Mutating a nanobody against translation initiation factor IF-2 subunit beta

The target was translation initiation factor IF-2 subunit beta from Thermoprotei: MGDKDIFDYNVLLERLYESLPKKRVTETIEIPTLNIAHIGLQTQIRNFKEICDIIRREPRICMRFFLKELAARGTIDDSGIFTIYSRVSAQTLNALFRRFLMTYVRCSTCGSLHTVLIRQGKVWVIKCLACGAESPVKPI

The starting binder was this nanobody: DVQLVESGGGLVQPGGSLRLSCAASESITNSHTMAWYRQGPGEQRELVAVIMPYDLTNYADSVKGRFTISRDNAKNMVYLLMSNLRPEDTAVYYCNRGRRNPWGQGTQVTVSS

In silico complex, binder last:
């Protein structure tokens, strides 16, 4: 009678999931805050690769977007740190990242960030893993 | 777990507006997803609006263009601005962070002439 073990835990989990709304809505995702450091006249995003991995984007694609929008030069090192060779405010970097998410990550059909970018030459397509929609995007 | 307290509900006429508030017991940052749900009489709880990392938002089709989710991380607050309210928006409204957070008491919104 006092079986409060793993089997009871799984029953409780099922009851919690059954209480959730049945209409399909975007699954939640957590994206860490950009870890920004200013070093002299340079700016680093120290968790850049981690963030790119979470949103399923190649770090070089993400970097190309930032550098193009900033009209700046920069590089990504082996530890995944993105260094921009100019001084850029945290506010500017957060706004650019938000624009990147809106333009190159978010599904235009369902709003999910659970997507991948498929590149076939000059044709770039966002494929949504949540709803299956495919949407073309302008190459960076 | 984060304790979430909903407030701001009430009785409004059709076409009216209401702003719901959700107070969080812990800091909310732009790395977090927060959401509003609602449960009407005899209905299952449904997702209404979500604010994702970096303030990206999404809405149920039934409320697009009428409801706005926002947050103020400095005050640990999440808001739902509801405009052009309809009788079918009548429900208890809940906020939540993730699937494992306990549901709060909710706040009742009643739209009636």
């Amino acid at each position: 009678m006092g079986d409060k073990d793993i089997f009871d835990y799984n029953v409780l989990l099922e009851r919690l999931y059954e209480s959730l709304p049945k209409k399909r809505v975007t699954e939640t995702i957590e994206i860490p805050t950009l870890n920004i450091a200013h070093i002299g006249l340079q700016t680093q995003i120290r968790n850049f690769k981690e963030i790119c991995d979470i949103i399923r984007r190649e770090p070089r694609i993400c970097m190309r977007f930032f550098l193009k929008e900033l009209a700046a030069r920069g590089t990504i090192d082996d530890s995944g740190i993105f260094t921009i060779y100019s001084r850029v405010s945290a506010q500017t970097l957060n706004a650019l990242f938000r624009r990147f998410l809106m333009t190159y990550v978010r599904c235009s059909t369902c709003g999910s960030l659970h997507t991948v970018l498929i590149r076939q030459g000059k044709v770039w397509v966002i494929k949504c893993l949540a709803c299956g929609a495919e949407s073309p995007v302008k190459p960076i | 777990d984060v304790q979430l307290v909903e407030s701001g509900g009430g009785l409004v006429q059709p076409g009216g507006s209401l702003r719901l508030s959700c107070a969080a017991s812990e800091s909310i940052t732009n790395s977090h997803t927060m959401a509003w749900y609602r449960q009407g009489p005899g209905e299952q709880r449904e997702l209404v609006a979500v604010i994702m990392p970096y303030d990206l938002t999404n809405y149920a089709d039934s409320v697009k263009g009428r409801f706005t989710i926002s947050r103020d991380n400095a005050k640990n607050m999440v808001y739902l601005l509801m405009s052009n309210l309809r009788p079918e928006d009548t429900a208890v409204y809940y906020c939540n962070r993730g699937r494992r957070n306990p549901w709060g008491q909710g706040t009742q919104v009643t739209v009636s002439s």

Residues are numbered sequentially along each chain, with no antibody scheme. All structures and effects on binding were predicted by computer, and none was measured at the bench.

At the start, the binder's CDR2 loop placed Y54 against target I31, F97, R98 and L101, and L56 against target L101, M102, R106 and L113. CDR1 lay along the target loop around I29 and P32, while R99 in CDR3 formed a salt bridge with target E27. Each step mutated the running best, which was replaced only when a variant improved on it.

Step 1, L56D, was strongly disfavored by the calculation. The variant could not be placed reliably on the target. The leucine had lain among mostly nonpolar side chains, where a short, charged aspartate was probably costly to bury, even with target R106 nearby.

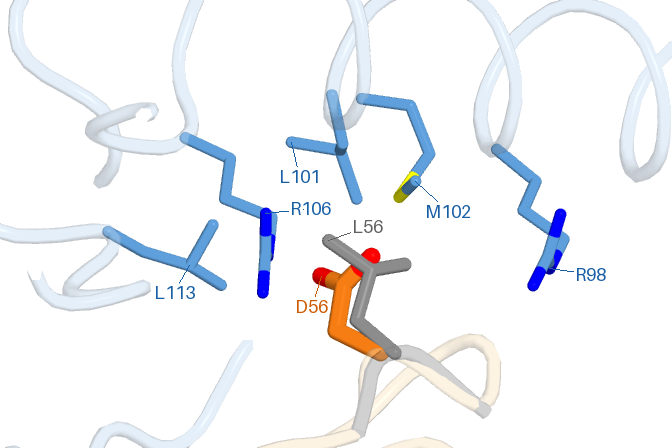
L56D laid onto the earlier pose, with the old side chain gray, the new one orange and target residues, including L101, M102 and R106, blue. These views use one predicted model apiece and draw its polar contacts as dashes; only those that persist from model to model count as bonds in the text.

Step 2 combined S31G and M52L and was predicted to bind more tightly. The serine in CDR1 had rested on target P32, whereas the glycine made a backbone-to-backbone hydrogen bond with target I31, perhaps helped by its flexibility. The leucine kept methionine's contact with target L113. As the binder shifted, its H32 met target E30, its L56 left target L113, and its N58 traded a hydrogen bond to target C110 for bonds to R106 and the G111 backbone. Both mutations were carried forward, their separate contributions unknown.

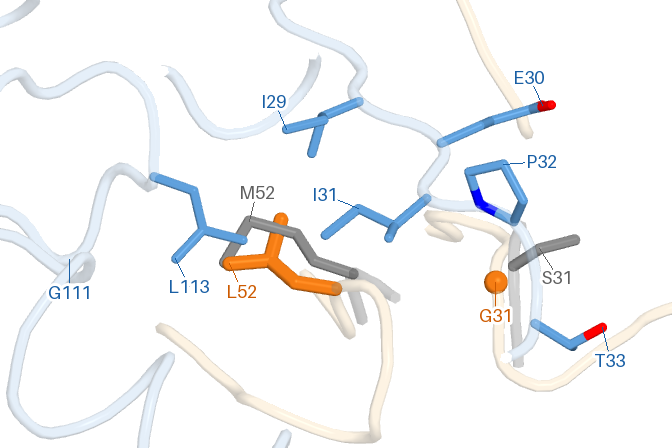
S31G and M52L with target I31, P32 and L113.

Step 3, Y54D with N58R, was predicted to be very harmful. No dependable complex emerged. Aspartate removed an aromatic side chain that had both packed on the target and hydrogen-bonded to its backbone at P32 and L34. Arginine put a positive charge where asparagine had bonded to target R106. Either could have been responsible.

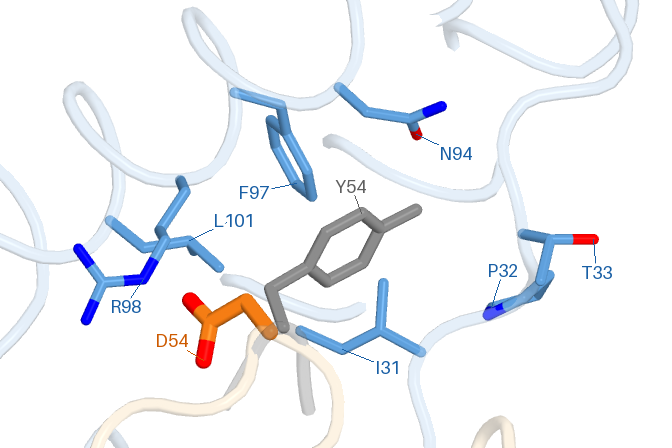
Y54D laid onto the earlier pose, near target I31, F97, R98 and L101.

In step 4, T33Y and N58D gave a design predicted to bind much more weakly. Its position on the target was uncertain. Binder T33 had hydrogen-bonded to the backbone of target I29, where tyrosine may have been too bulky. Aspartate, unlike asparagine, has no side-chain hydrogen to donate, which may have cost the bond to target G111.

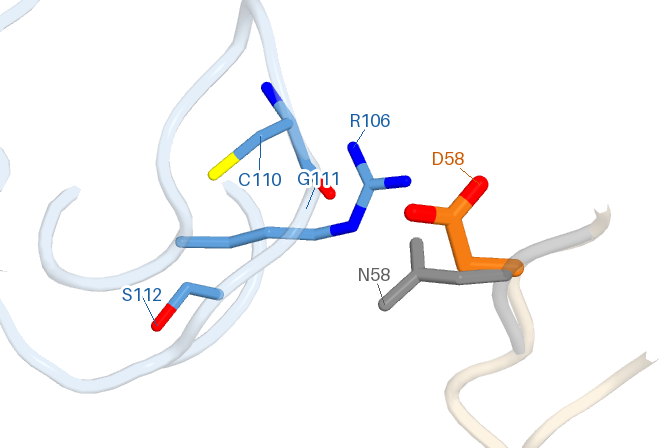
N58D laid onto the earlier pose, near target R106 and G111.

Step 5 paired L52Y with N58F, and the calculation disfavored it. The tyrosine kept target L113 and added I29, while the phenylalanine replaced asparagine's hydrogen bonds with packing on target V25, C110, G111 and S112. The binder moved, and its G31 and Y54 lost their contacts with target I31. The added packing apparently did not repay these losses.

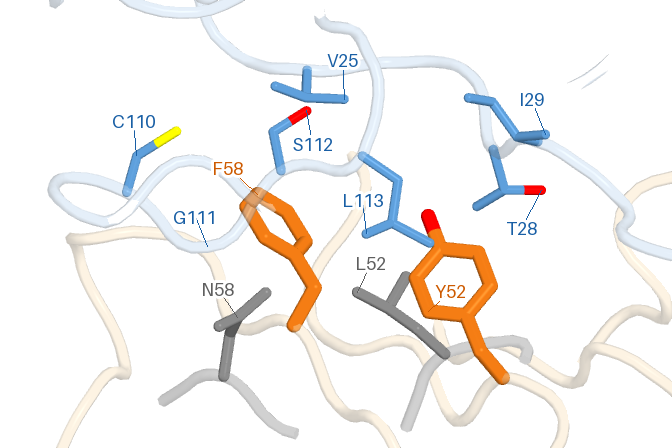
L52Y and N58F with target V25, I29, G111 and L113.

Step 6, N30Q with Y54S, was predicted to be very harmful. It yielded no trustworthy binding geometry. Binder N30 had only grazed target T33 and N94, so losing the well-packed tyrosine ring was the likelier cause, though the mutations were not separated.

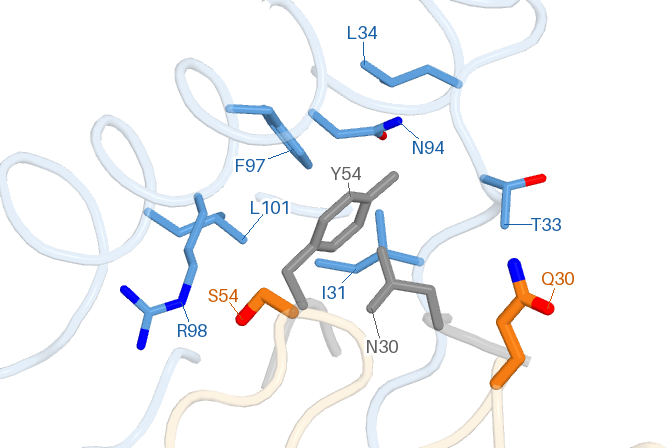
N30Q and Y54S laid onto the earlier pose, near target T33, N94 and F97.

Step 7, T33S, was predicted to bind more weakly. The serine kept the hydrogen bond to the backbone of target I29 and gained packing on target T28, while the binder shifted. These contacts did not explain the decline.

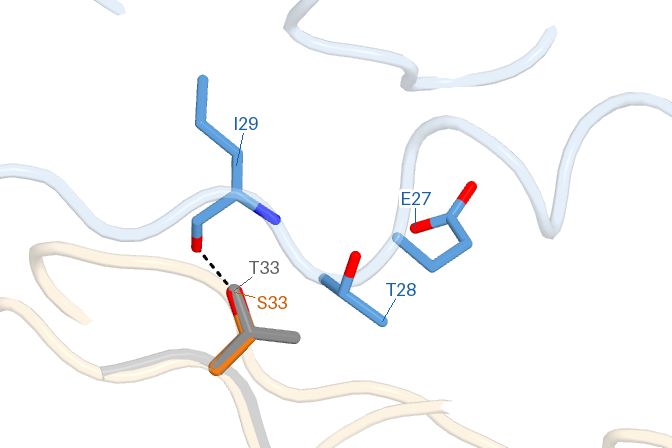
T33S with target E27, T28 and I29, the old binder laid onto the new pose.

Step 8 introduced N30S and G98S and was favored by the calculation. Binder position 30 stayed at the fringe of the interface. In CDR3, the glycine had hardly reached target T28, but the serine hydrogen-bonded to the backbone of target E27. Binder T33 also gained packing on target E27 and a backbone hydrogen bond to target E30, and binder R100 bonded to the backbone of target T28. Both mutations entered the running best.

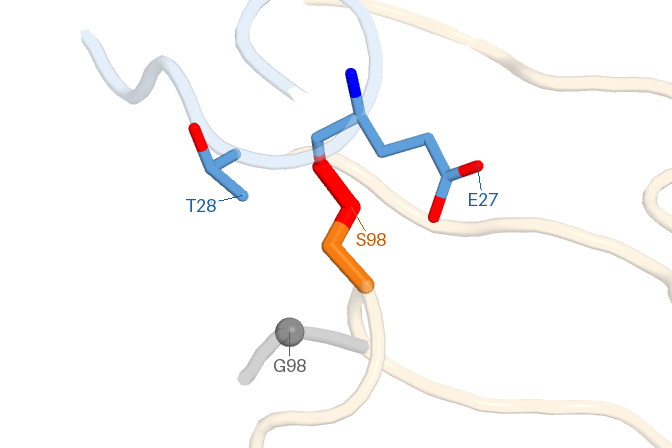
G98S with target E27 and T28.

Step 9, the reversal S98G, was predicted to be very harmful. The bond to target E27 disappeared, along with the contacts just gained by binder T33 and R100. This isolated the value of S98, which seemed to steady its neighbors as well as bonding to the target itself.

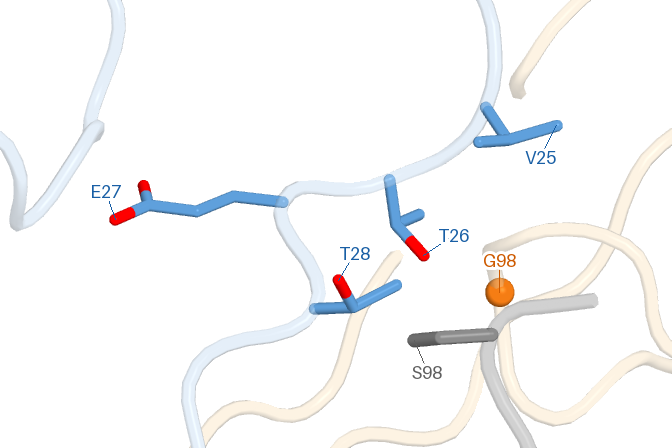
S98G with target V25, T26, E27 and T28.

Step 10, Y54I with N58S, was strongly disfavored by the calculation. No reliable arrangement of the complex was found. Isoleucine is hydrophobic but lacks tyrosine's flat face and reach, and serine may have been too short to link target R106 and G111.

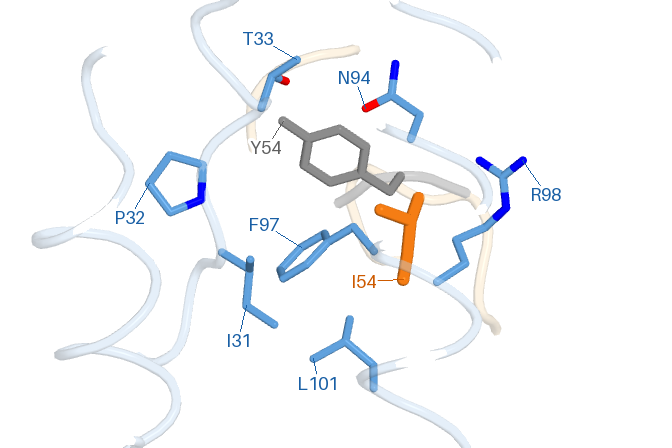
Y54I with target I31, F97, R98 and L101.

With L52A and N58V, the step 11 design was predicted to bind far more weakly. Its placement was again doubtful. Alanine presumably gave up leucine's packing on target L113, and valine could not supply asparagine's side-chain hydrogen bonds.

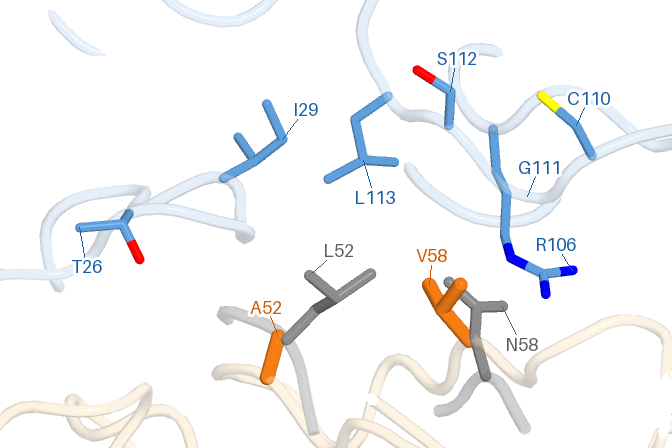
L52A and N58V with target R106, G111 and L113.

Step 12 joined H32N to L56D and was predicted to be very harmful. The histidine had leaned on target E30 and the leucine on target L101, M102 and R106, but the new contacts could not be trusted. Given step 1, the aspartate may have sufficed, leaving the effect of H32N unknown.

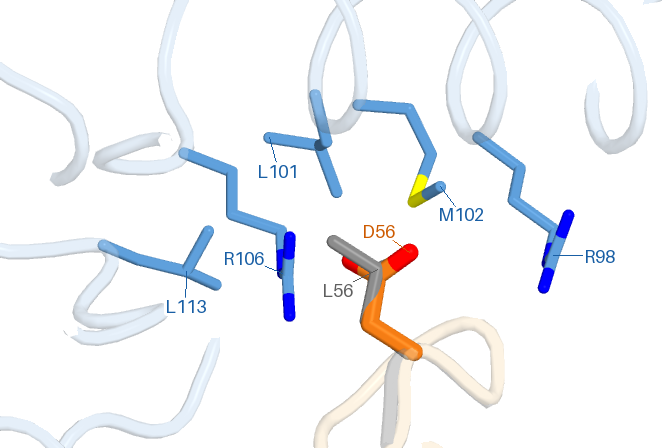
L56D laid onto the earlier pose, near target L101, M102 and R106.

Step 13, R97K in CDR3, was strongly disfavored by the calculation. The arginine had formed a salt bridge with target E30, whereas the lysine merely brushed target T28. Binder T33 lost its contacts with target E27 and E30, and binder S98 lost its bond to E27. Positive charge alone was apparently insufficient without arginine's reach and broad hydrogen-bonding tip.

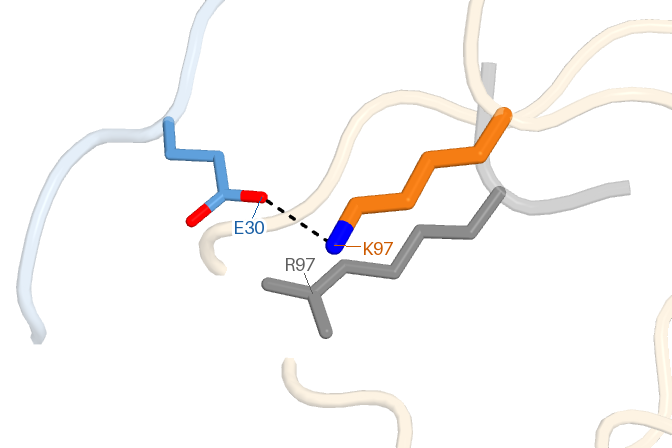
R97K with target E30.

Step 14, Y54F, was predicted to bind more weakly. The ring stayed against target I31, F97, R98 and L101 and added packing on L34 and N94, but the hydrogen bonds to the target backbone at P32 and L34 vanished. The ring thus appeared sufficient to seat the loop, with the hydroxyl adding a useful polar anchor.

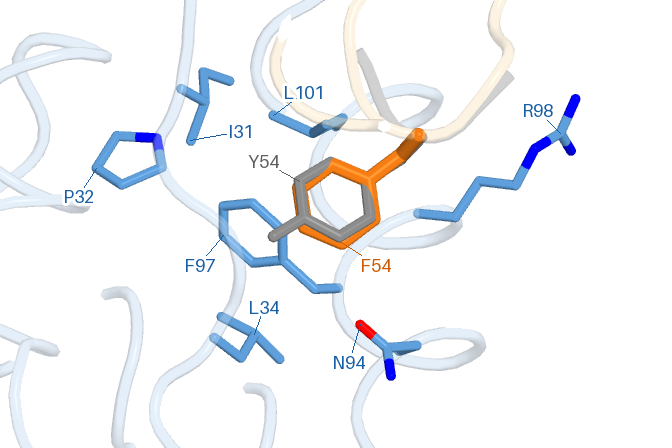
Y54F with target P32, L34, F97 and R98.

The calculation disfavored step 15, R97M with S98N. The methionine lost the salt bridge to target E30 and found no lasting partner, and the asparagine rested on target T28 instead of bonding to the E27 backbone. Binder T33 and R100 also lost hydrogen bonds. Both mutations removed polar contacts, and either may have mattered.

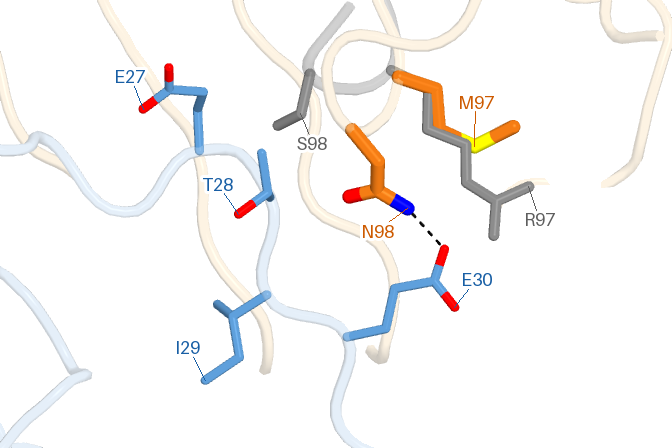
R97M and S98N with target E27, T28 and E30.

Step 16, S30N, was predicted to be helpful. The restored asparagine skimmed target N94 as well as target T33, too faint a change to explain the gain. It was carried forward, and the result pointed again to G98S as the useful part of step 8.

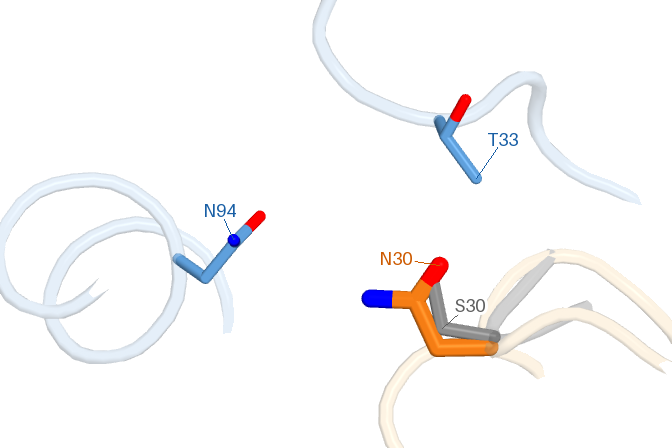
S30N with target T33 and N94.

Step 17, T33S with L56F, was predicted to bind more tightly and became the running best. The phenylalanine kept leucine's contacts with target L101, M102 and R106 and also reached target R98. The serine kept the hydrogen bonds to target I29 and E30, and packed on T28 instead of E27. Binder L52 and S98 gained contacts with target T28, binder H32 and P53 left target E30, and binder Y54 exchanged its bond to target L34 for one to N94. Since T33S alone had been disfavored, the broader ring was the more plausible source of the gain, but the background had changed and L56F was never tried alone.

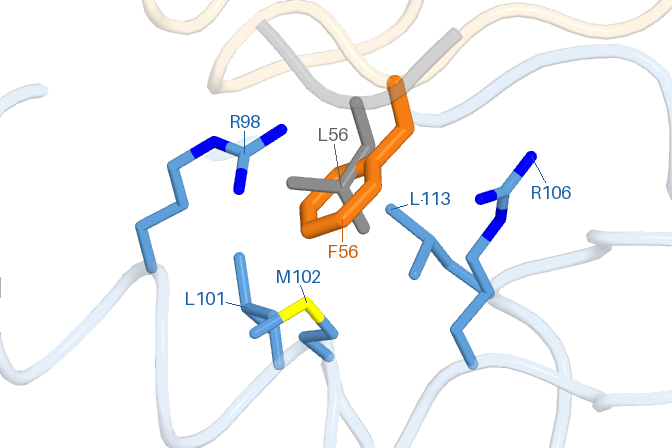
L56F with target R98, L101, M102 and R106.

The best design overall carried S31G, T33S, M52L, L56F and G98S, and was predicted to bind far more tightly than the start: DVQLVESGGGLVQPGGSLRLSCAASESITNGHSMAWYRQGPGEQRELVAVILPYDFTNYADSVKGRFTISRDNAKNMVYLLMSNLRPEDTAVYYCNRSRRNPWGQGTQVTVSS

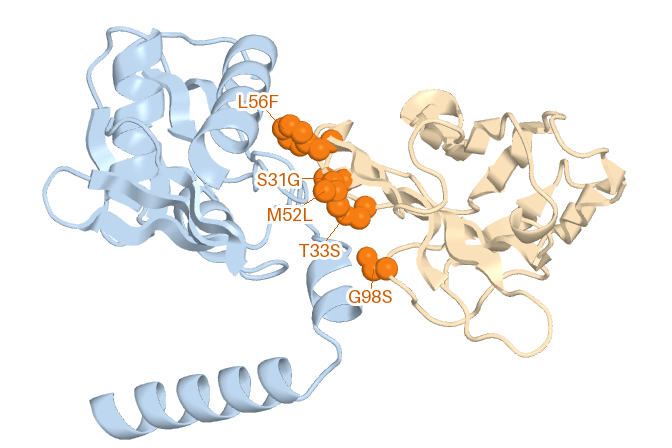
The final complex, with the target pale blue, the binder pale orange and side chains that differ from the start as orange spheres.

For this target, the predictions favored aromatic residues in CDR2 against the helix bearing F97, R98, L101 and M102: tyrosine at binder position 54, and a large hydrophobic side chain at 56, with phenylalanine in the best design. Beside them, they favored designs with leucine at 52 on target L113 and asparagine at 58 bonding to target R106 and G111, although neither position was mutated alone. Along the target stretch from E27 to I31, the preferred designs had glycine at 31, small hydroxyl-bearing residues at 33 and 98, and arginine at 97 facing target E30. Binder R99 paired with target E27 but was never varied.

The predictions argued against aspartate at binder position 56, losing the ring or hydroxyl at 54, replacing arginine at 97 even with lysine, and returning 98 to glycine. Every variant that gave up N58 was also disfavored.